User: How can a nanobody grip a surface that mixes charged side chains, small nonpolar patches and a strand with backbone groups open to hydrogen bonding? My target is a UDP-glucose/GDP-mannose dehydrogenase dimerisation domain-containing protein from the Parcubacteria group.

Target sequence: MKERQEKHLIIGAGEVGQALFNVLKKHYYVVLRDKDGHKKEKFDVVHIAYPPSKNFVRITRRYNVLYRPRLIIVHSTVPVGTTRKLGRLAVHSPIRGTHTRGHHPGVMRGKKQPTGEQSQSYLGQSLKFFVKYFAGPKAPEAAQYFEKAGIATRVFKKPETTELLKILDTTYLGWNVVFAKEVKRMCDEKGLYFDEVYAIPNRDYNEGYRRFGMPHVIRPVLKAMPGKIGGHCVIQNCDLLDDWLTQIVKERNKKY

Starting nanobody: QVQLVESGGGLVQAGGSLRLSCAASGSISSIEWMGWYRQAPGKQREVVATSWDDGSTYYADSVKGRFTISRDNDKNTVDLQMNNLKPEDTADYYCRAQLYDYDPARANYWGQGTQVTVSS

Co-folded model of the target and the binder:
Amino acid sequence: MKERQEKHLIIGAGEVGQALFNVLKKHYYVVLRDKDGHKKEKFDVVHIAYPPSKNFVRITRRYNVLYRPRLIIVHSTVPVGTTRKLGRLAVHSPIRGTHTRGHHPGVMRGKKQPTGEQSQSYLGQSLKFFVKYFAGPKAPEAAQYFEKAGIATRVFKKPETTELLKILDTTYLGWNVVFAKEVKRMCDEKGLYFDEVYAIPNRDYNEGYRRFGMPHVIRPVLKAMPGKIGGHCVIQNCDLLDDWLTQIVKERNKKY
Amino acid sequence: QVQLVESGGGLVQAGGSLRLSCAASGSISSIEWMGWYRQAPGKQREVVATSWDDGSTYYADSVKGRFTISRDNDKNTVDLQMNNLKPEDTADYYCRAQLYDYDPARANYWGQGTQVTVSS
């Protein structure tokens, strides 16, 4: 008897969906669709790559009924508790990677953040450099698909773990950006140079710990870019968690 | 380093039973979960069952009701009791463990496998 090829469906044809497609198509039968519909065939694994909304759970349940998968993987950044509402077949696995060519946040000068085909290329290329997390009862099964693509994985029990860690991952970046901008403001008020107060000392700190054999004890060294916090993810993800940690980032960003 | 050693594989007739055992040794930190995977010829490796440090378990649909995973946190062992075996259960069975460690290179370990053959 011939082995049945596993069928994967990716719903959401934006940057995340295209990146997932490019990673998975090398190893599996993969169909990518947007919201405008596609074939009525059944799929074994459904990947959700569309943004959160009020109706996220309702819409995703409709796709579960339509395609009857044995596994749903939610790659979207969603509020804590969202994936559990989809039942035991659903696993949360947030995206880690860069939408821009291999640079630190805040070093993209004079260029808009890439979108469309170019953004998909960078995100897809960068996925393999980061550990992809999977959480939920079927997480060990879900992780295998990405392990086959050479992506390191880690499995957690509760989907709420990865939902929260993703929101806080970008919130932590937001706090560091706010810190750098606030240091720049203080320097301007006092007639001091940002590089001498912030950038040089933090680079020297990091080099010291690298020489001491503790490279994991390092600090981000950001540029204090003028204007609002760049990119869409930091501020958008702050909206997904009602907490003072995310509100501080949003409130300070209003002042830039 | 951590090593996972499987035992208990072999040849059994359909309807029979086998018990697989996996022992973790070496420089072991806390183990978050242990589990069994299997790979039949020409197929992808699939998860069979997992056991977490709090006693919760997961089973693949194909083995529910026939297989039972149990874990001894003090001995760092995980066993798989396989009952009512079918020819389609024929595979190499692999033990896997995820330890608590922030470095994924030091968190995930696989055994070398033990073969189970179920004859009709």
């Amino acid at each position: 008897m011939k082995e049945r090829q596993e069928k994967h469906l990716i719903i959401g044809a934006g940057e995340v969906g295209q990146a997932l497609f490019n990673v998975l198509k090398k190893h599996y039968y993969v169909v990518l669709r947007d919201k405008d519909g596609h074939k009525k065939e059944k799929f074994d694994v459904v990947h959700i790559a569309y943004p959160p909304s009020k109706n996220f759970v309702r819409i995703t349940r409709r796709y579960n009924v339509l395609y009857r998968p044995r596994l749903i993987i939610v790659h979207s950044t969603v509020p804590v508790g969202t994936t559990r509402k989809l039942g035991r077949l659903a696993v949360h696995s947030p995206i880690r990677g860069t939408h821009t060519r291999g640079h630190h946040p805040g070093v993209m000068r004079g260029k808009k953040q890439p979108t469309g085909e170019q953004s998909q290329s960078y995100l897809g290329q960068s996925l393999k450099f980061f550990v992809k997390y999977f959480a939920g009862p079927k997480a060990p099964e879900a992780a295998q698909y990405f392990e086959k693509a050479g992506i390191a994985t880690r499995v957690f029990k509760k989907p709420e773990t990865t939902e929260l860690l993703k929101i806080l991952d970008t919130t932590y970046l937001g706090w560091n950006v706010v810190f750098a901008k606030e240091v720049k403001r203080m320097c301007d008020e006092k007639g001091l140079y940002f590089d001498e107060v912030y950038a040089i000392p933090n680079r020297d700190y990091n080099e010291g710990y690298r020489r001491f054999g503790m490279p994991h004890v390092i600090r981000p060294v950001l540029k204090a870019m003028p204007g609002k916090i760049g990119g869409h993810c930091v501020i958008q993800n702050c909206d997904l968690l009602d907490d003072w940690l995310t509100q501080i980032v949003k409130e300070r960003n209003k002042k830039y | 380093q951590v090593q996972l050693v499987e035992s208990g594989g072999g040849l059994v007739q359909a309807g029979g039973s086998l018990r697989l055992s996996c022992a973790a040794s070496g420089s072991i930190s806390s183990i978050e979960w242990m589990g069994w995977y299997r790979q039949a010829p020409g197929k992808q490796r699939e998860v069979v069952a997992t056991s977490w440090d709090d006693g919760s378990t997961y089973y693949a649909d194909s083995v529910k009701g026939r297989f039972t995973i149990s874990r001894d946190n003090d001995k760092n062992t995980v066993d798989l009791q396989m009952n009512n075996l079918k020819p389609e259960d024929t595979a190499d069975y692999y033990c896997r463990a995820q330890l608590y460690d922030y470095d994924p290179a030091r968190a995930n370990y696989w055994g070398q496998g033990t073969q189970v053959t179920v004859s009709s």

Expert: It needs to cover nonpolar surface while finding partners for the polar groups it takes out of water. All structures and outcomes here are computed rather than measured, with each effect drawn from a comparison of predicted interfaces. Numbering runs sequentially along each chain and follows no antibody scheme.

User: In the binder's CDR3, Q98 lies against target R154 and V155 and hydrogen-bonds to the V155 backbone. Binder Y102 bonds to R154 through its own backbone, and A107 grazes that arginine. Does Q98L+Y102D+A107Q compromise binding?

Expert: Yes, predicted binding is far worse, and no reliable pose emerges. Leucine cannot make glutamine's side-chain hydrogen bond, a plausible cause, though any of the three replacements could contribute.

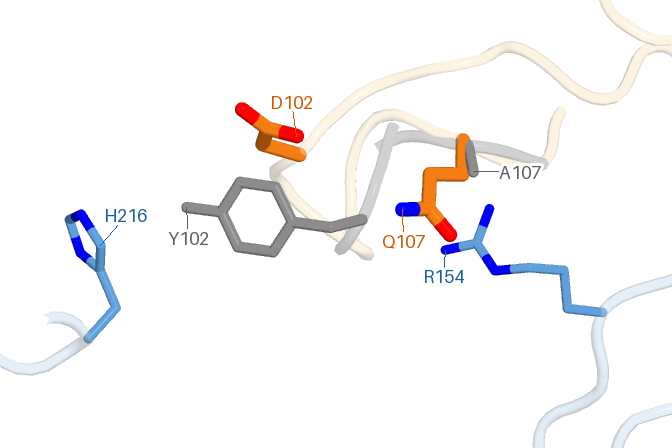
Y102D and A107Q are overlaid on the earlier pose near target R154 and H216, with old side chains gray, new ones orange and target residues blue. In every panel, a dashed line is a polar contact in that particular model; the text follows the consensus of the predictions, so the two can differ.

User: Take A107Y alone, where alanine just brushes target R154. Stronger or weaker?

Expert: Stronger, by prediction, making this the best design so far. Tyrosine rests against target T153 and R154 and hydrogen-bonds to the T153 backbone. It probably reaches strand surface that alanine is too short to cover.

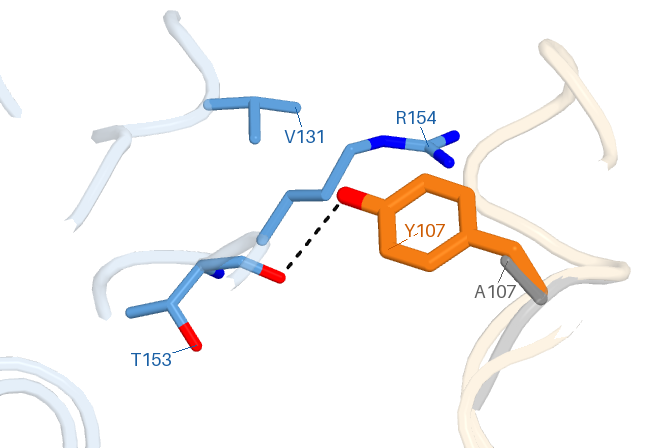
A107Y is shown with target V131, T153 and R154.

User: Building on that, briefly explain how Q98L+L99E changes binding. Binder Q98 holds the target's V155 backbone, while L99 skims target R154.

Expert: It sharply erodes predicted binding, leaving the pose uncertain. Losing the glutamine's hydrogen bond is again a candidate, but this step cannot separate that from the added charge.

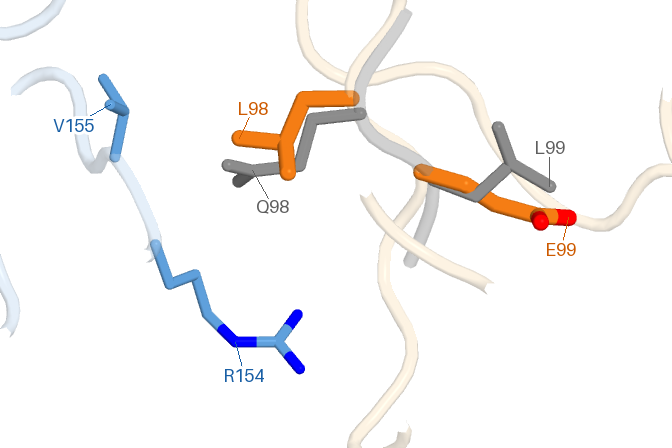
Q98L and L99E are shown with target R154 and V155.

User: If we introduce Q98I+Y102Q, should the binder improve? It replaces the same glutamine and a tyrosine now only lightly touching target R154.

Expert: No, expect a steep decline, with no dependable pose. Isoleucine also lacks an amide, so it presumably leaves the target backbone without its partner.

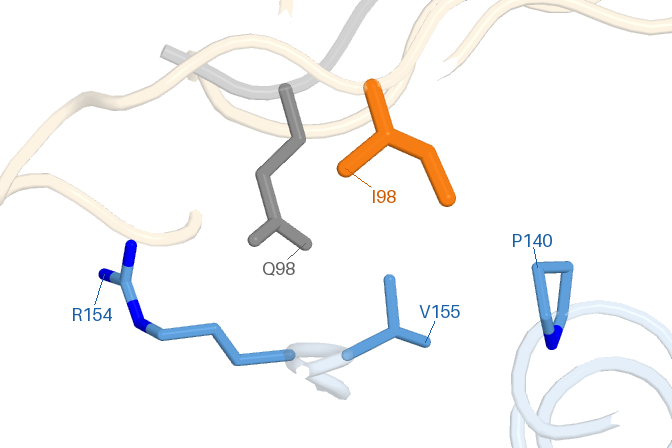
Q98I is shown with target P140, R154 and V155.

User: What would you expect from W52Y+Y107W? W52, in CDR2, covers target V155, F156 and K157, and binder Y107 lies on target T153 and R154, bonding to the T153 backbone.

Expert: Expect stronger binding, and both replacements carry forward. Y52 keeps the V155 contact, while W107 gives up the hydrogen bond but adds target V131. Elsewhere, binder Q44 meets target K148 and binder Y58 meets target P140, as some other contacts lapse. The interface may be settling differently, and neither replacement can take sole credit.

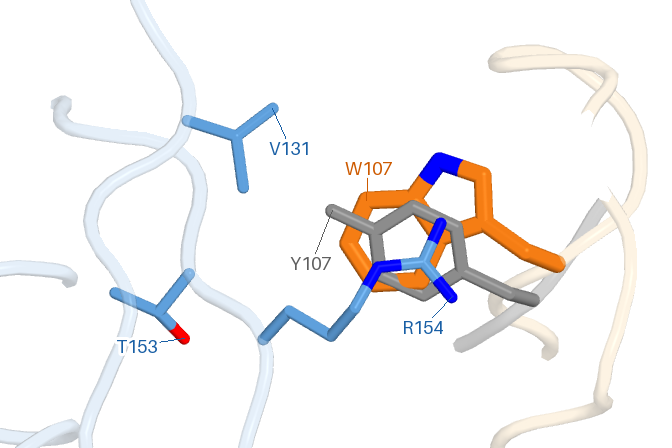
Y107W is shown with target V131, T153 and R154.

User: Does T50I+S56Q+Q98E reduce binding? In CDR2, T50 grazes target P140 and S56 hydrogen-bonds to target K157. Binder Q98 still holds the target's V155 backbone.

Expert: Yes, predicted binding drops greatly. I50 gains contact with P140 and binder D53 forms a salt bridge with K157, but Q56 and E98 lose their predecessors' hydrogen bonds. Charged glutamate cannot donate a hydrogen bond as glutamine does, which may matter more than their similar shape.

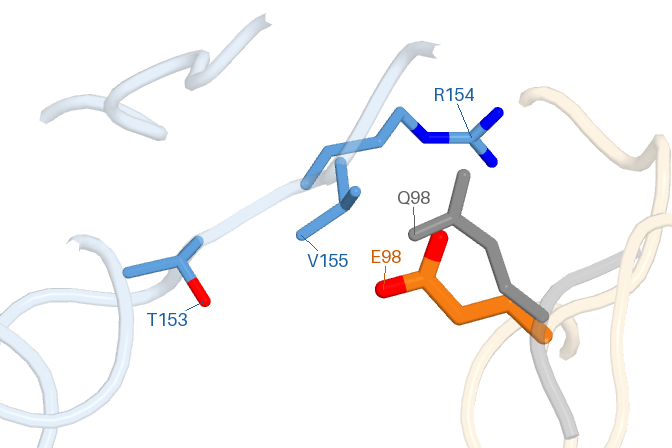
Q98E is shown with target T153, R154 and V155.

User: Does S56D+W107S compromise binding relative to the best design so far? S56 bonds to target K157, and W107 covers target V131, T153 and R154.

Expert: Yes, severely in the prediction, which gives no trustworthy pose. Aspartate might seem suited to a nearby lysine, but any benefit could be outweighed by stripping the aromatic ring from position 107.

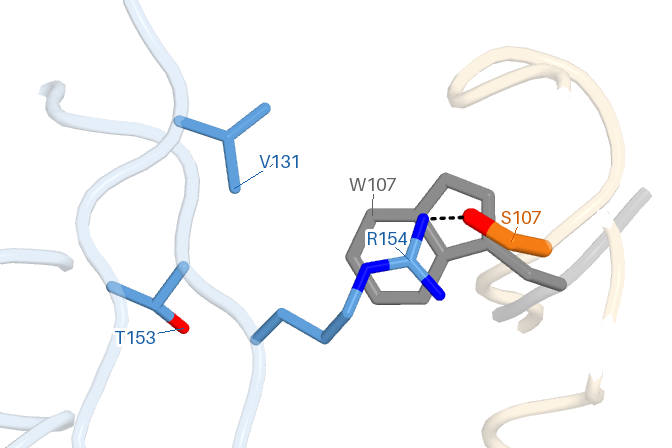
W107S is shown with target V131, T153 and R154.

User: Stronger or weaker for S56R+Y58R? S56 has its bond to target K157, and its CDR2 neighbor Y58 rests on target K138 and P140.

Expert: Much weaker, as modelled, and the binder has no clear placement. Adding two positive side chains near target lysines probably causes repulsion, besides sacrificing the tyrosine's packing.

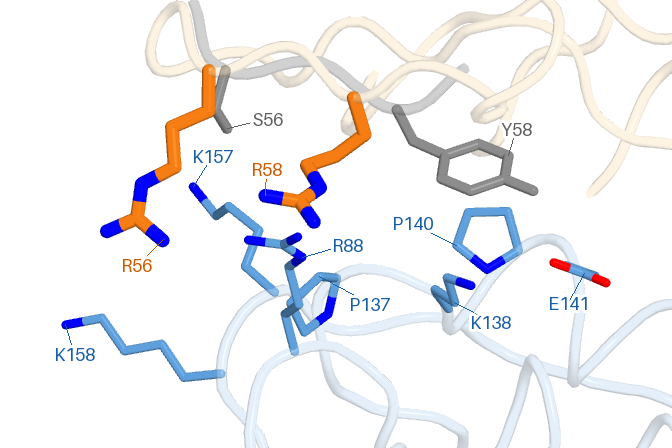
Y58R and S56R are shown with target residues including K138, P140, E141 and K157.

User: How does Y52F+W107S change binding? Y52 touches target V155, while W107 spans target V131, T153 and R154.

Expert: It erodes predicted binding badly. F52 contacts target V155 and K157, and S107 hydrogen-bonds to R154, as do the backbones of binder L99 and D101. However, the tryptophan's packing is gone, along with binder S56's bond to K157. Both variants carrying W107S fare poorly, suggesting that this position needs bulk, though neither isolates it.

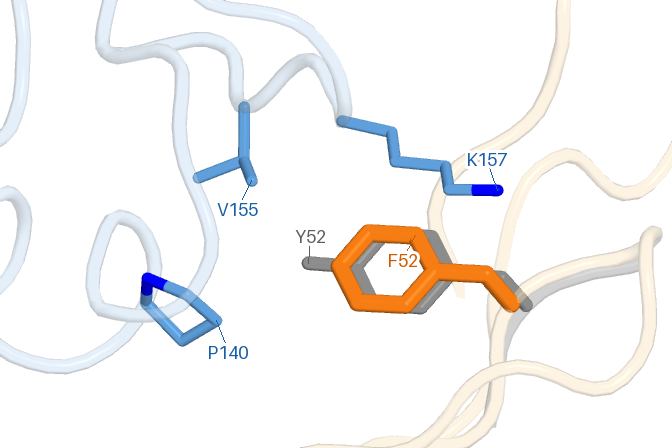
Y52F is shown with target P140, V155 and K157.

User: Should we expect improvement from Q98Y+L99Q? Q98 contacts target R154 and bonds to the V155 backbone, whereas L99 hardly reaches R154.

Expert: No, expect a large decline, without a credible pose. Tyrosine can donate a hydrogen bond, but its rigid ring probably cannot put the donor where glutamine does.

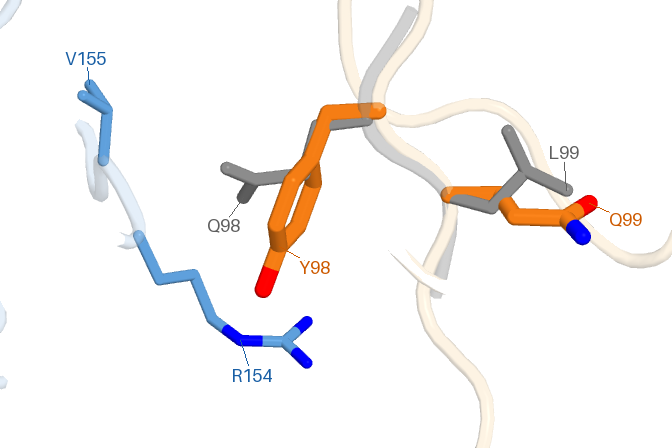
Q98Y and L99Q are overlaid on the earlier pose beside target R154 and V155.

User: What would you expect with E32Q+W107Y? E32, in CDR1, brushes target V155 and F156, and W107 sits on target V131, T153 and R154.

Expert: Expect stronger binding, and this becomes the best design so far. Y107 restores the hydrogen bond to the T153 backbone while still contacting T153 and R154, and binder D101 regains its backbone bond to R154. Q32 remains a light contact. The recovered bonds may help, as may removing a charge beside nonpolar residues, but their shares are unknown.

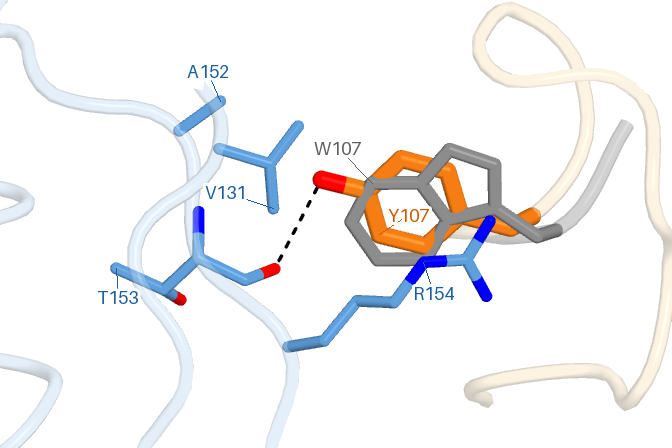
W107Y is shown with target V131, A152, T153 and R154.

User: Does D54Y+Q98F reduce binding? D54, in CDR2, forms a salt bridge with target K157, and Q98 engages target R154 and the V155 backbone.

Expert: Yes, the predicted loss is large, and the pose is unresolved. The aromatic rings can reproduce neither the salt bridge nor the amide's hydrogen bond, so either loss could be responsible.

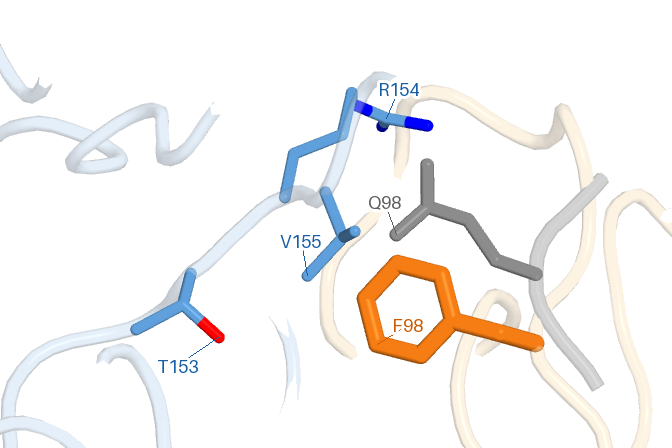
Q98F is shown with target T153, R154 and V155.

User: Does Y58P compromise binding? The tyrosine now lies against target K138 and P140 and hydrogen-bonds to target E141.

Expert: Yes, predicted binding is far weaker. Proline only skims target P137, and new contacts from binder Y37 and R45 to target Q144 do not compensate. This single replacement shows that the position matters, probably through the ring's packing, although proline may also distort the binder's backbone.

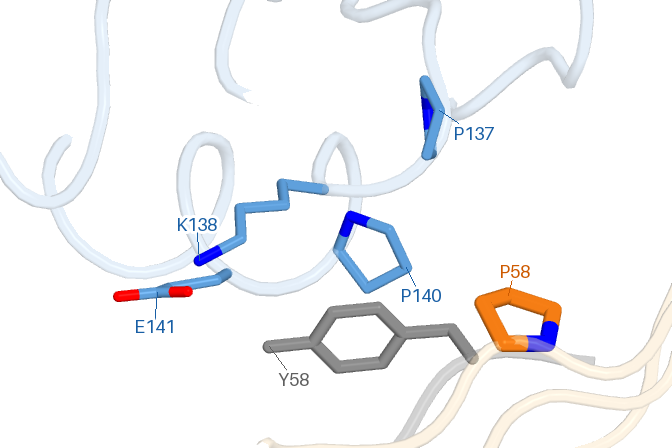
Y58P is shown with target P137, K138, P140 and E141.

User: Stronger or weaker with S56G+R106K+N108H? S56 bonds to target K157, while R106 and N108, in CDR3, have no lasting target contact.

Expert: Stronger in the prediction, so all three are kept. G56 only grazes K157, K106 makes no stable contact, and H108 brushes target E147 and T153. These contacts do not explain the gain, but the serine's hydrogen bond appears dispensable.

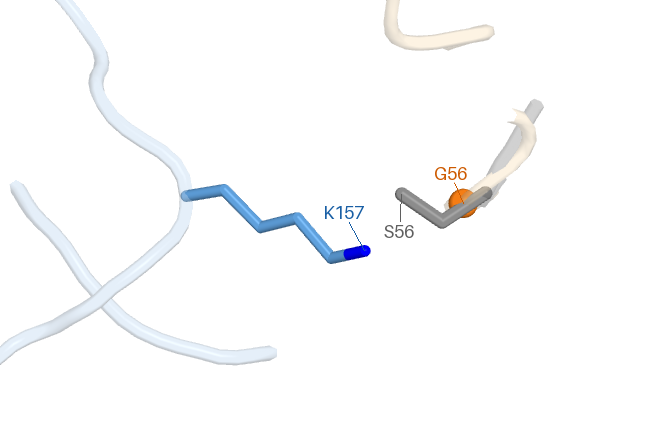
S56G is shown with target K157.

User: Briefly, how does D101Y+Y102G change binding? In CDR3, D101 now just skims target R154, and Y102 has no persistent contact.

Expert: It leaves predicted binding about as is, so neither replacement is kept. Neither new residue engages the target steadily, suggesting that this stretch of loop contributes little.

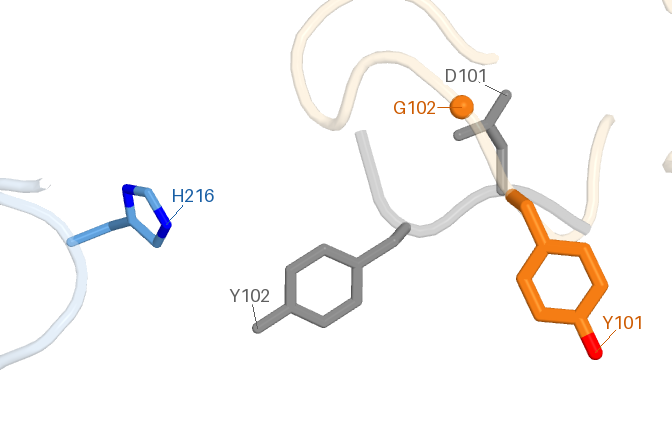
D101Y and Y102G are shown with target H216.

User: If we introduce Y102G+A105S, at CDR3 positions with no firm hold on the target, should the binder improve?

Expert: No, expect no meaningful change, and the best design so far stands. Both positions remain disengaged, which probably explains their tolerance.

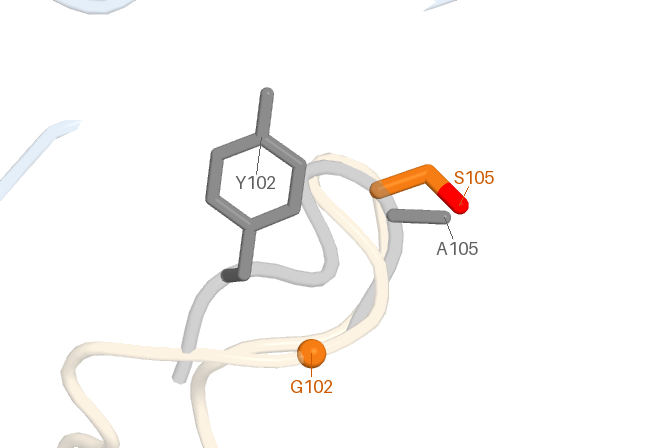
Y102G and A105S are shown with the old binder overlaid on the new pose and no target residue near enough to draw.

User: What would you expect from I28V? This CDR1 isoleucine makes no sustained contact with the target.

Expert: Expect roughly unchanged binding, so it is not carried forward. Valine makes no steady contact either, and trimming one carbon there likely matters little.

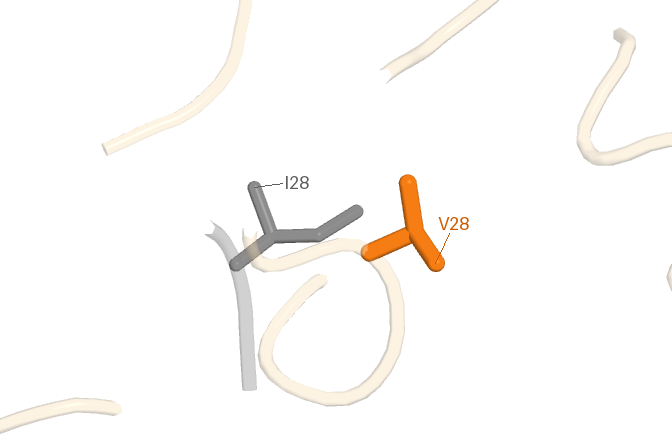
I28V is shown with the old binder overlaid on the new pose and no target residue within drawing range.

User: Which design comes out best overall?

Expert: The one carrying E32Q+W52Y+S56G+R106K+A107Y+N108H. It is predicted to bind far better than the start, with a confidently modelled interface.

Final sequence: QVQLVESGGGLVQAGGSLRLSCAASGSISSIQWMGWYRQAPGKQREVVATSYDDGGTYYADSVKGRFTISRDNDKNTVDLQMNNLKPEDTADYYCRAQLYDYDPAKYHYWGQGTQVTVSS

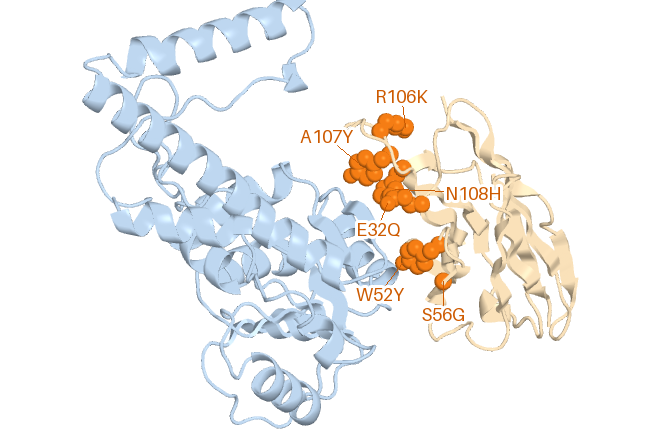
The whole final complex shows the target in pale blue and the binder in pale orange, with side chains that differ from the start as orange spheres.

User: So what does this target want from a binder?

Expert: The predictions favor side chains that hydrogen-bond to the backbone of the target's T153 to V155 strand while lying against it, as binder W33, Q98 and Y107 do. Position 107 favors a large aromatic, with tyrosine offering both ring and donor. Position 98 appears to want glutamine: every variant replacing it fares far worse, though always alongside other replacements.

Around that core, the predictions favor aromatic packing, with binder Y58 on target K138 and P140, and binder Y52 on target V155 and K157. The binder's neutral Q32 rests on target F156. Complementary charges complete the modelled interface: binder D54, D61 and R96 pair with target K157, K138 and E147 respectively, although no step tests those pairs alone.

The predictions argue against proline at binder position 58 and, less directly, against serine at 107, arginines facing the target's lysines, and giving up the amide at 98. Binder positions 28, 101, 102 and 105 tolerate the replacements tried, with little change in predicted binding.